Designing a minibinder against a Halobaculum thioredoxin family protein

The target is a thioredoxin family protein from an unclassified Halobaculum.

Target sequence: MTEPTTRPRRIDGARLADEIASHDTLLVQFYTEGCTLCASMEPVLDNVVRETGVDAVLVNPRDAAGLVERHRITSVPTLALFRDGEELARLADGFVAGDRLTSFLADNGFDGA

Starting binder: GNFSIYLRNIIELIYEIIKYGNEELLEAVVKLLKEFIKEFNPDVKISDEDLRKLIRELVKQAKGKPSSKEARRRAKIIAEEIIKRLQ

Predicted structure:
């Protein structure tokens, strides 16, 4: 019996910079507590991570000083794609269906298996 | 405003259920509709179970494996019908 080896991980906001720096490509979901749409994204993220192999983290930008301002978070969920330490693109449109998220990754150069 | 944001998100959630069978998102639709009712039509009384039944019935009528374009059209019709019944 094998478990999936890659799943979205919840991280402390203080860890976000290190996570961005340590992965070639990282998908970040910004969320807040009690956000129904953010919670709804989790099964979508699970499936997309499984299908594409993208590394993904969930972070509450209110967990560390300056994250909301630094990342210009005006709504949640916000899905931001980083490569080589730089943000390439983001979706800040509320709930994002799985095919749209997969297309977002592909449009920004991440076409997984 | 907030009305259009609710509608858009409900459409996207229903699309995901129709297109990909993510039925676990049914509870998310219920929660979002309860928030919508609380904000826009707070005198509406409907149980979570009755909302669940309504969504399930309307989604079932849209079964099949539709194209993404058709699934989105069906999701819009369903979301608008639900909102209409809650007003």
């Amino acid at each position: 019996m094998t478990e999936p080896t890659t799943r979205p991980r919840r991280i402390d906001g203080a860890r976000l910079a290190d996570e961005i720096a340590s992965h070639d490509t990282l998908l970040v979901q910004f969320y807040t507590e009690g956000c129904t749409l953010c919670a709804s994204m989790e099964p979508v993220l699970d499936n997309v991570v499984r299908e594409t192999g993208v590394d993904a983290v969930l972070v509450n930008p209110r967990d560390a000083a300056g994250l909301v301002e630094r990342h210009r978070i005006t709504s949640v969920p916000t899905l931001a794609l980083f490569r080589d330490g730089e943000e390439l693109a983001r979706l800040a449109d509320g709930f994002v269906a799985g095919d749209r998220l997969t297309s977002f990754l592909a449009d920004n150069g991440f076409d997984g298996a | 405003g907030n009305f259009s944001i609710y509608l858009r998100n409900i459409i996207e959630l229903i699309y995901e259920i129709i297109k990909y069978g993510n039925e676990e998102l049914l509870e998310a639709v219920v929660k979002l509709l309860k928030e919508f009712i609380k904000e826009f039509n707070p005198d509406v009384k409907i149980s979570d179970e009755d909302l669940r039944k309504l969504i399930r019935e309307l989604v079932k009528q849209a079964k099949g494996k539709p194209s993404s374009k058709e699934a989105r059209r069906r999701a819009k019709i369903i979301a608008e019908e639900i909102i209409k019944r809650l007003q």

Every structure and outcome here reflects a computer model's view of the interface, and none is a laboratory measurement.

With Y15M, the predicted affinity of the binder for the target rises. On the binder's first helix, tyrosine lies against target A97 and D99 and hydrogen-bonds to D99. Methionine gives up that bond but still touches both residues, while binder E12 gains a salt bridge to target R100. The slimmer side chain may let its neighbours settle better. This mutant becomes the running best.

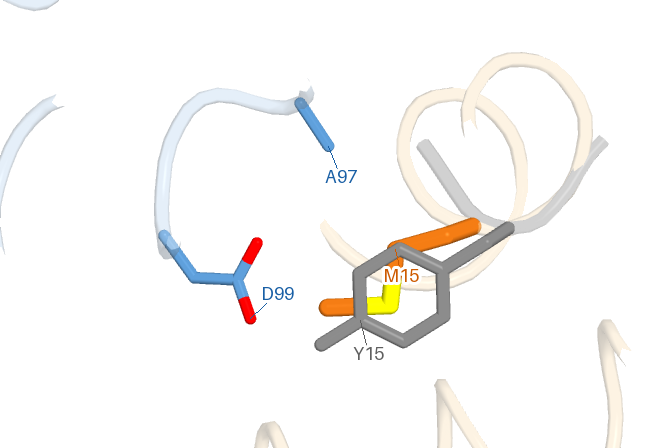
Y15M beside target A97 and D99, with the old side chain gray, the new one orange and target residues blue. In every panel, a dashed line is a polar contact in that particular model; the description keeps to bonds found in a majority of the models.

When E12A is introduced, the modelled complex is far weaker. This first-helix glutamate touches target F95, hydrogen-bonds to the backbone of A97 and pairs with R100. Alanine keeps only the F95 contact. Losing those polar links apparently outweighs any relief from removing a negative charge near target D99.

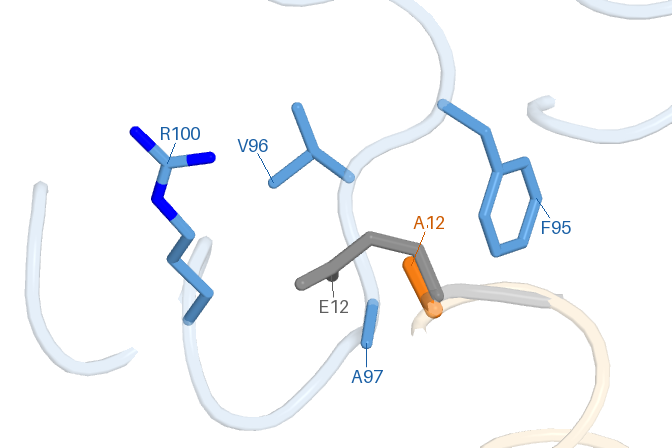
E12A with target F95, A97 and R100.

Were the binder to take on E16P, the expected result would be a large loss of binding. E16, also on the first helix, rests against target V44, F95 and A97 and hydrogen-bonds to the backbone of G98. The proline mutant cannot be placed reliably on the target. Proline cannot make that bond and probably distorts the helix too.

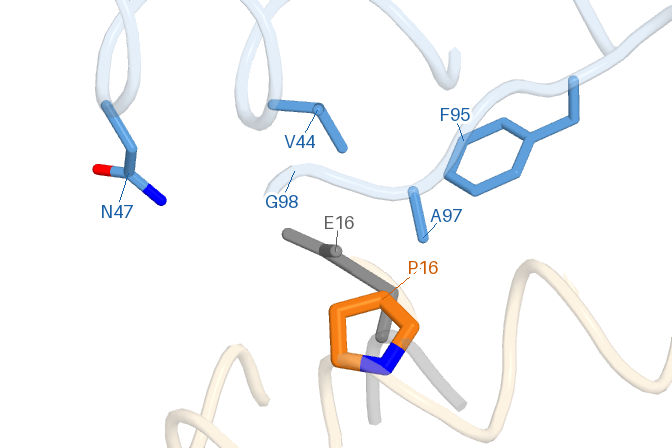
E16P with target V44, F95, A97 and G98.

What E12K does to predicted binding is weaken it sharply. Lysine trades glutamate's links to target A97 and R100 for a salt bridge to D93 and hydrogen bonds to the backbone of D93 and F95. Meanwhile, binder M15 and L25 lose contacts. The new bonds seem not to make up for the disturbance around them.

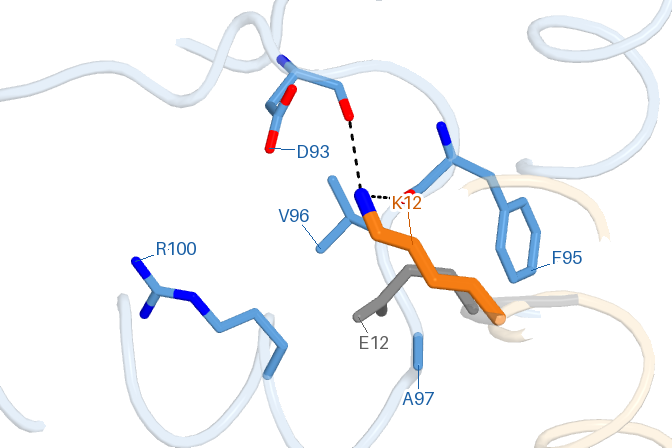
E12K with target D93, F95, A97 and R100.

Here's my read on the prediction for E16R: probably a large loss in affinity. The model finds no dependable binding arrangement, so there are no new contacts to interpret. Arginine may be too large for the space glutamate fills between target V44, F95 and G98.

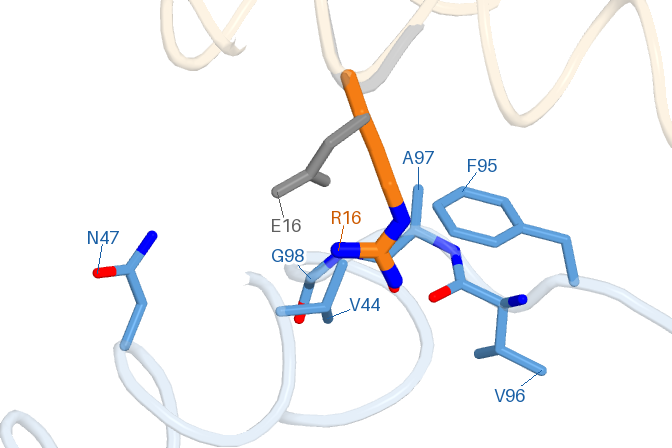
E16R laid onto the earlier design's pose, with target V44, F95 and G98.

With Y20Q, the computed affinity falls. Near the end of the first helix, tyrosine covers target G98 and hydrogen-bonds to the backbone of D99. Glutamine does neither and only grazes target N47. Glycine leaves the backbone exposed, which plausibly suits a flat ring better than a flexible polar chain.

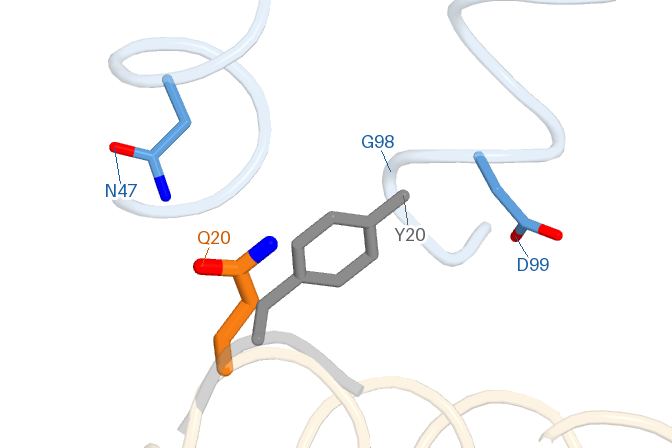
Y20Q with target N47, G98 and D99.

When E16D is introduced, the predicted complex is much weaker. Aspartate keeps the charge, the contacts with target F95 and A97 and the bond to G98, but it is one carbon shorter and no longer touches V44. Binder M15 also leaves target A97. Reach appears to matter at position 16.

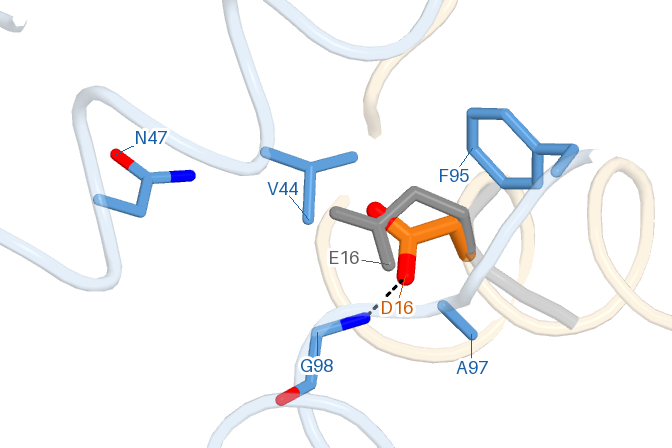
E16D with target V44, F95, A97 and G98.

Were the binder to take on A28Y, the model would expect an improvement in binding. On the second helix, alanine only brushes target T36 and S40. Tyrosine lies across A39 and S40, small helical residues that likely leave room for a ring. Binder E24 and L25 gain contact with target P43, and binder L32 with target L37. Binder E12 loses its links to target A97 and R100, so these are evidently dispensable in this setting. The swap joins Y15M in the running best.

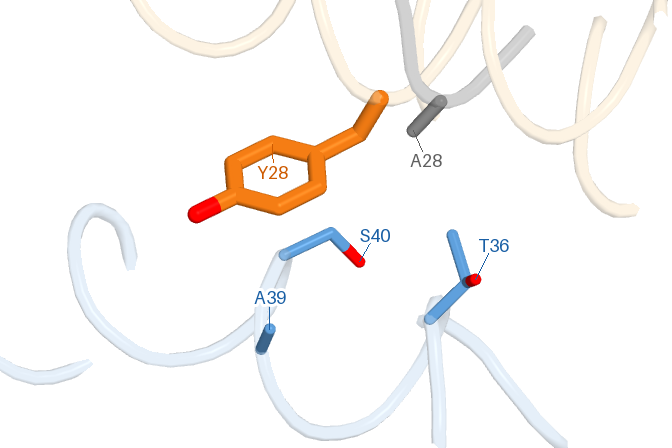
A28Y with target T36, A39 and S40.

What Y20E does to modelled binding is weaken it. Tyrosine's contact with target G98 and its bond to the D99 backbone disappear, and glutamate finds no lasting partner. Binder K19 gains a salt bridge to target D99, but binder R72 loses its own. As with glutamine, the missing ring is a likely cause, and the added charge near D99 may not help.

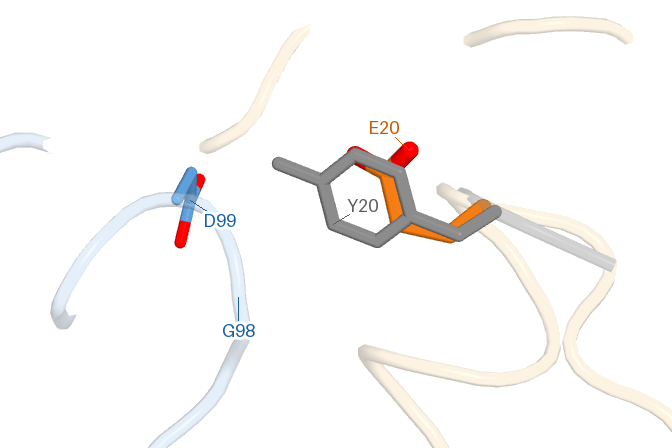
Y20E with target G98 and D99.

My read on L25D, going by the model, is probably a steep loss in affinity. This second-helix leucine sits against target S40, P43 and F95, and with aspartate the position of the binder becomes uncertain. Burying a charge on such a largely nonpolar patch would cost it its surrounding water with little in return.

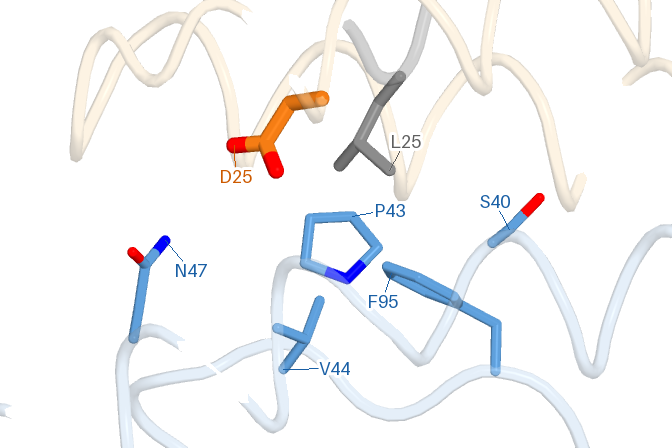
L25D with target S40, P43 and F95.

With E24M, the predicted affinity falls a long way. Glutamate and methionine both touch target P43 from the second helix, and the only other difference is that binder M15 loses target D99. These contacts do not explain so large a drop.

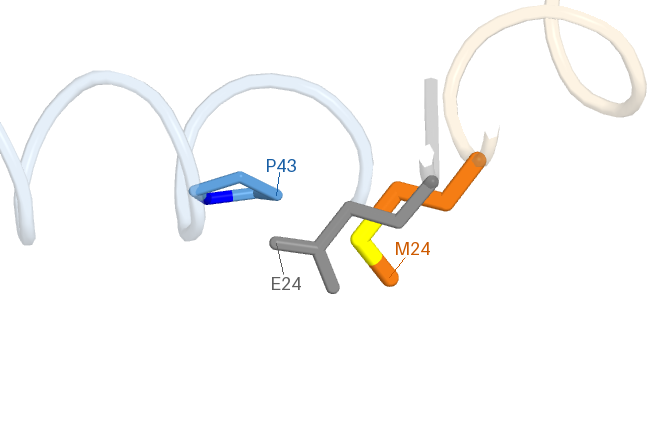
E24M with target P43.

When Y28M is introduced, the computed complex is far weaker. Methionine leaves target A39 and S40 for T36 and L37. Binder E24 and L25 lose target P43, and binder E35 loses its hydrogen bond to target T36, although the first helix regains contact with target A97. Since tyrosine also beats alanine here, its broad ring may be what seats the second helix.

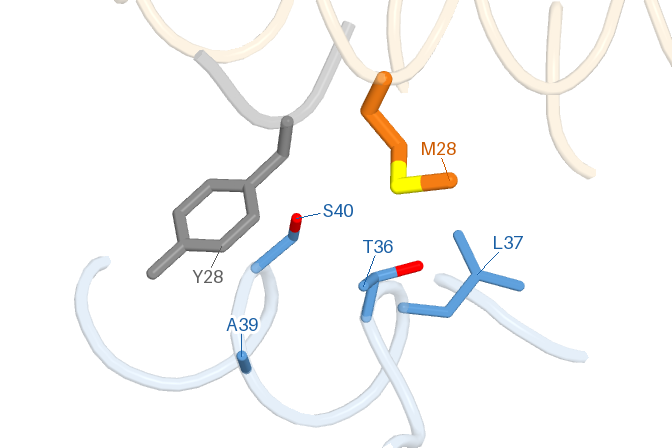
Y28M with target T36, L37, A39 and S40.

Were the binder to take on L32Y, the predicted result would be better binding. One helical turn beyond binder Y28, leucine touches target T36 and L37, whereas tyrosine touches only L37. Binder M15 also loses target D99. The ring may cover L37 more fully, but the contacts alone do not account for the gain. The running best now carries Y15M, A28Y and L32Y.

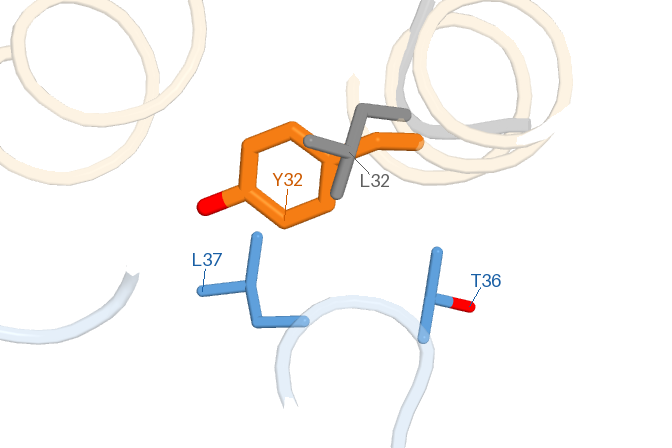
L32Y with target T36 and L37.

What L13M does to expected binding is leave it about as is. Both side chains lean on target F95 from the first helix, and their similar size and nonpolar character presumably let either fill the space. The running best keeps leucine.

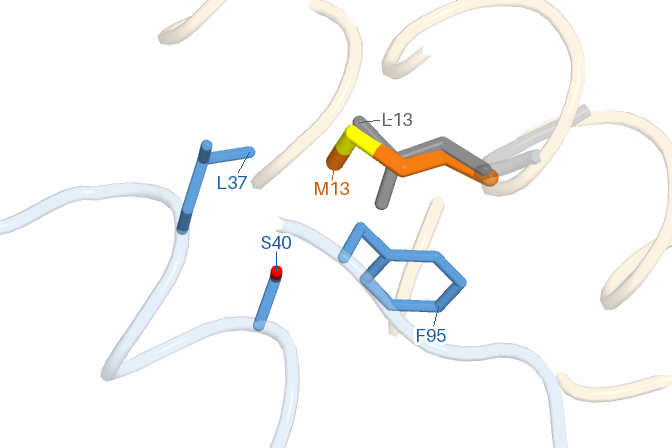
L13M with target L37, S40 and F95.

Here's my read on the prediction for Y20E, now in the running best that includes Y32: probably a loss in affinity. Glutamate again fails to replace tyrosine's hold on target G98 and the D99 backbone, and binder R72 again loses its salt bridge to target D99. The change on the second helix does not seem to lessen the need for this ring.

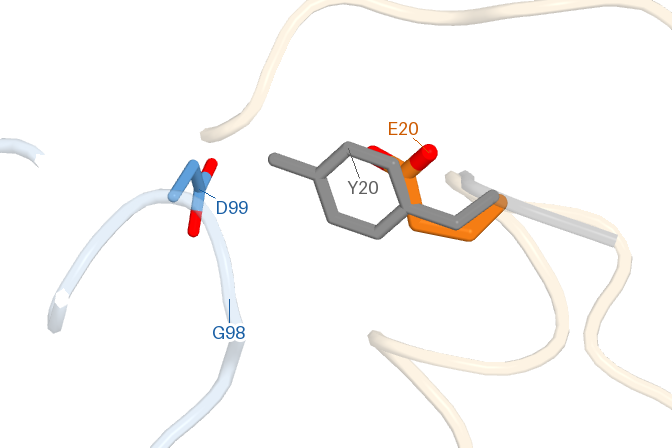
Y20E in the design carrying Y32, with target G98 and D99.

With L13A, the modelled affinity drops sharply. Alanine still touches target F95, but probably covers much less of it than leucine or methionine does. Binder R8 also comes close to the like-charged target R100. A new hydrogen bond from binder Y32 to target S40 does not compensate.

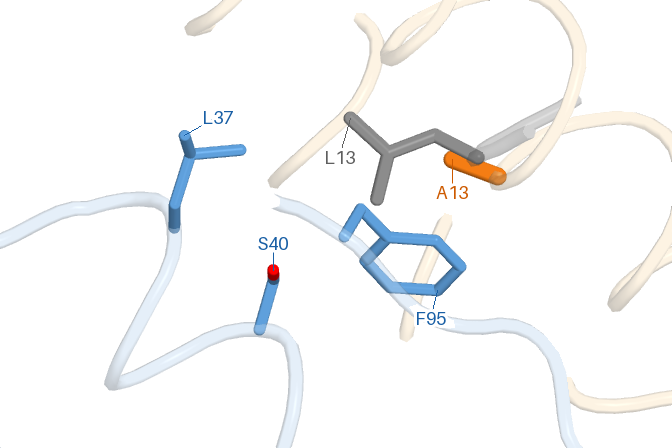
L13A with target L37, S40 and F95.

When E35V is introduced, the predicted complex is much weaker. Glutamate on the second helix hydrogen-bonds to target T36, while valine makes no persistent contact. The lost bond is a likely cause, and valine's branching close to the backbone also suits a helix poorly.

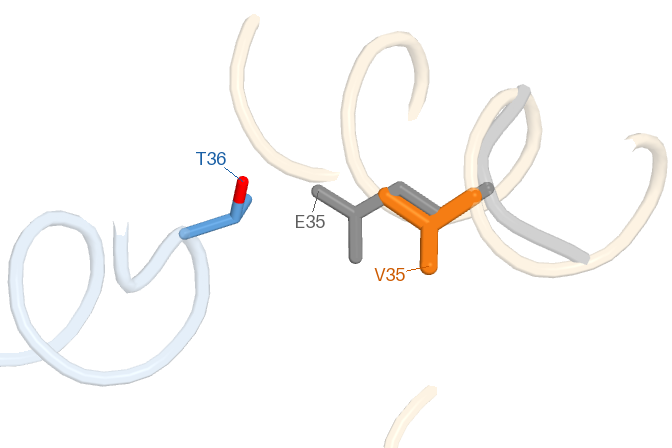
E35V with target T36.

Were the binder to take on E16Q, the model would expect no real change in binding. Glutamine keeps the contacts with target V44 and F95 and the bond to the G98 backbone. Set beside proline, arginine and aspartate, it suggests that this position needs glutamate's length and a hydrogen-bonding tip more than its charge. The running best keeps E16.

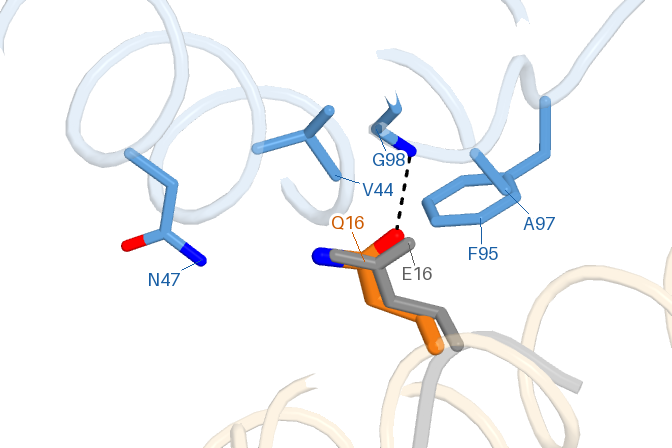
E16Q with target V44, F95 and G98.

The best design overall carries Y15M, A28Y and L32Y. It is predicted to bind far better than the starting binder, and the model is confident about its interface.

Final binder: GNFSIYLRNIIELIMEIIKYGNEELLEYVVKYLKEFIKEFNPDVKISDEDLRKLIRELVKQAKGKPSSKEARRRAKIIAEEIIKRLQ

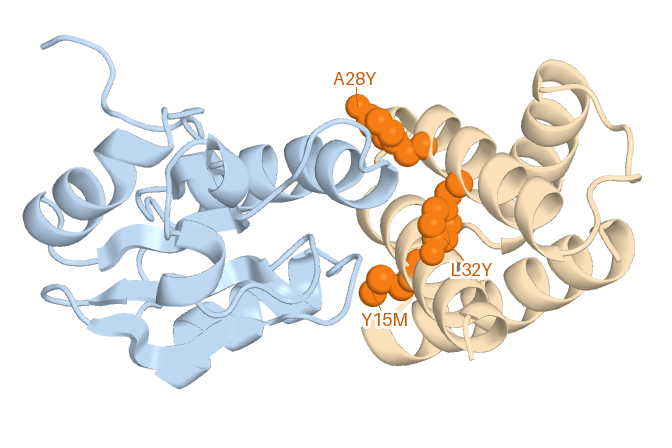
The whole final complex, with the target pale blue, the binder pale orange and side chains that differ from the start as orange spheres.

The predictions favor a binder that grips the target's F95 loop and the start of the following helix with its own first helix. Position 13 wants leucine or methionine against target F95. Position 16 wants glutamate or glutamine, long enough to touch target V44 while bonding to the G98 backbone. Tyrosine suits position 20, over target G98, and glutamate does better than alanine or lysine at 12. Methionine is preferred to tyrosine at 15, though it has no steady target contact in the final design. Binder N9, S68 and R72 add polar links to target F95 and D99, but their importance is untested.

On the binder's second helix, the predictions favor leucine at 25 against target S40 and P43, tyrosine at 28 over A39 and S40, and tyrosine at 32 against L37. Glutamates are preferred at 24 and 35, beside target P43 and T36. They argue against shrinking position 13, putting proline or a side chain of the wrong length at 16, removing the ring at 20 or 28, burying an acid at 25, and making 24 or 35 nonpolar.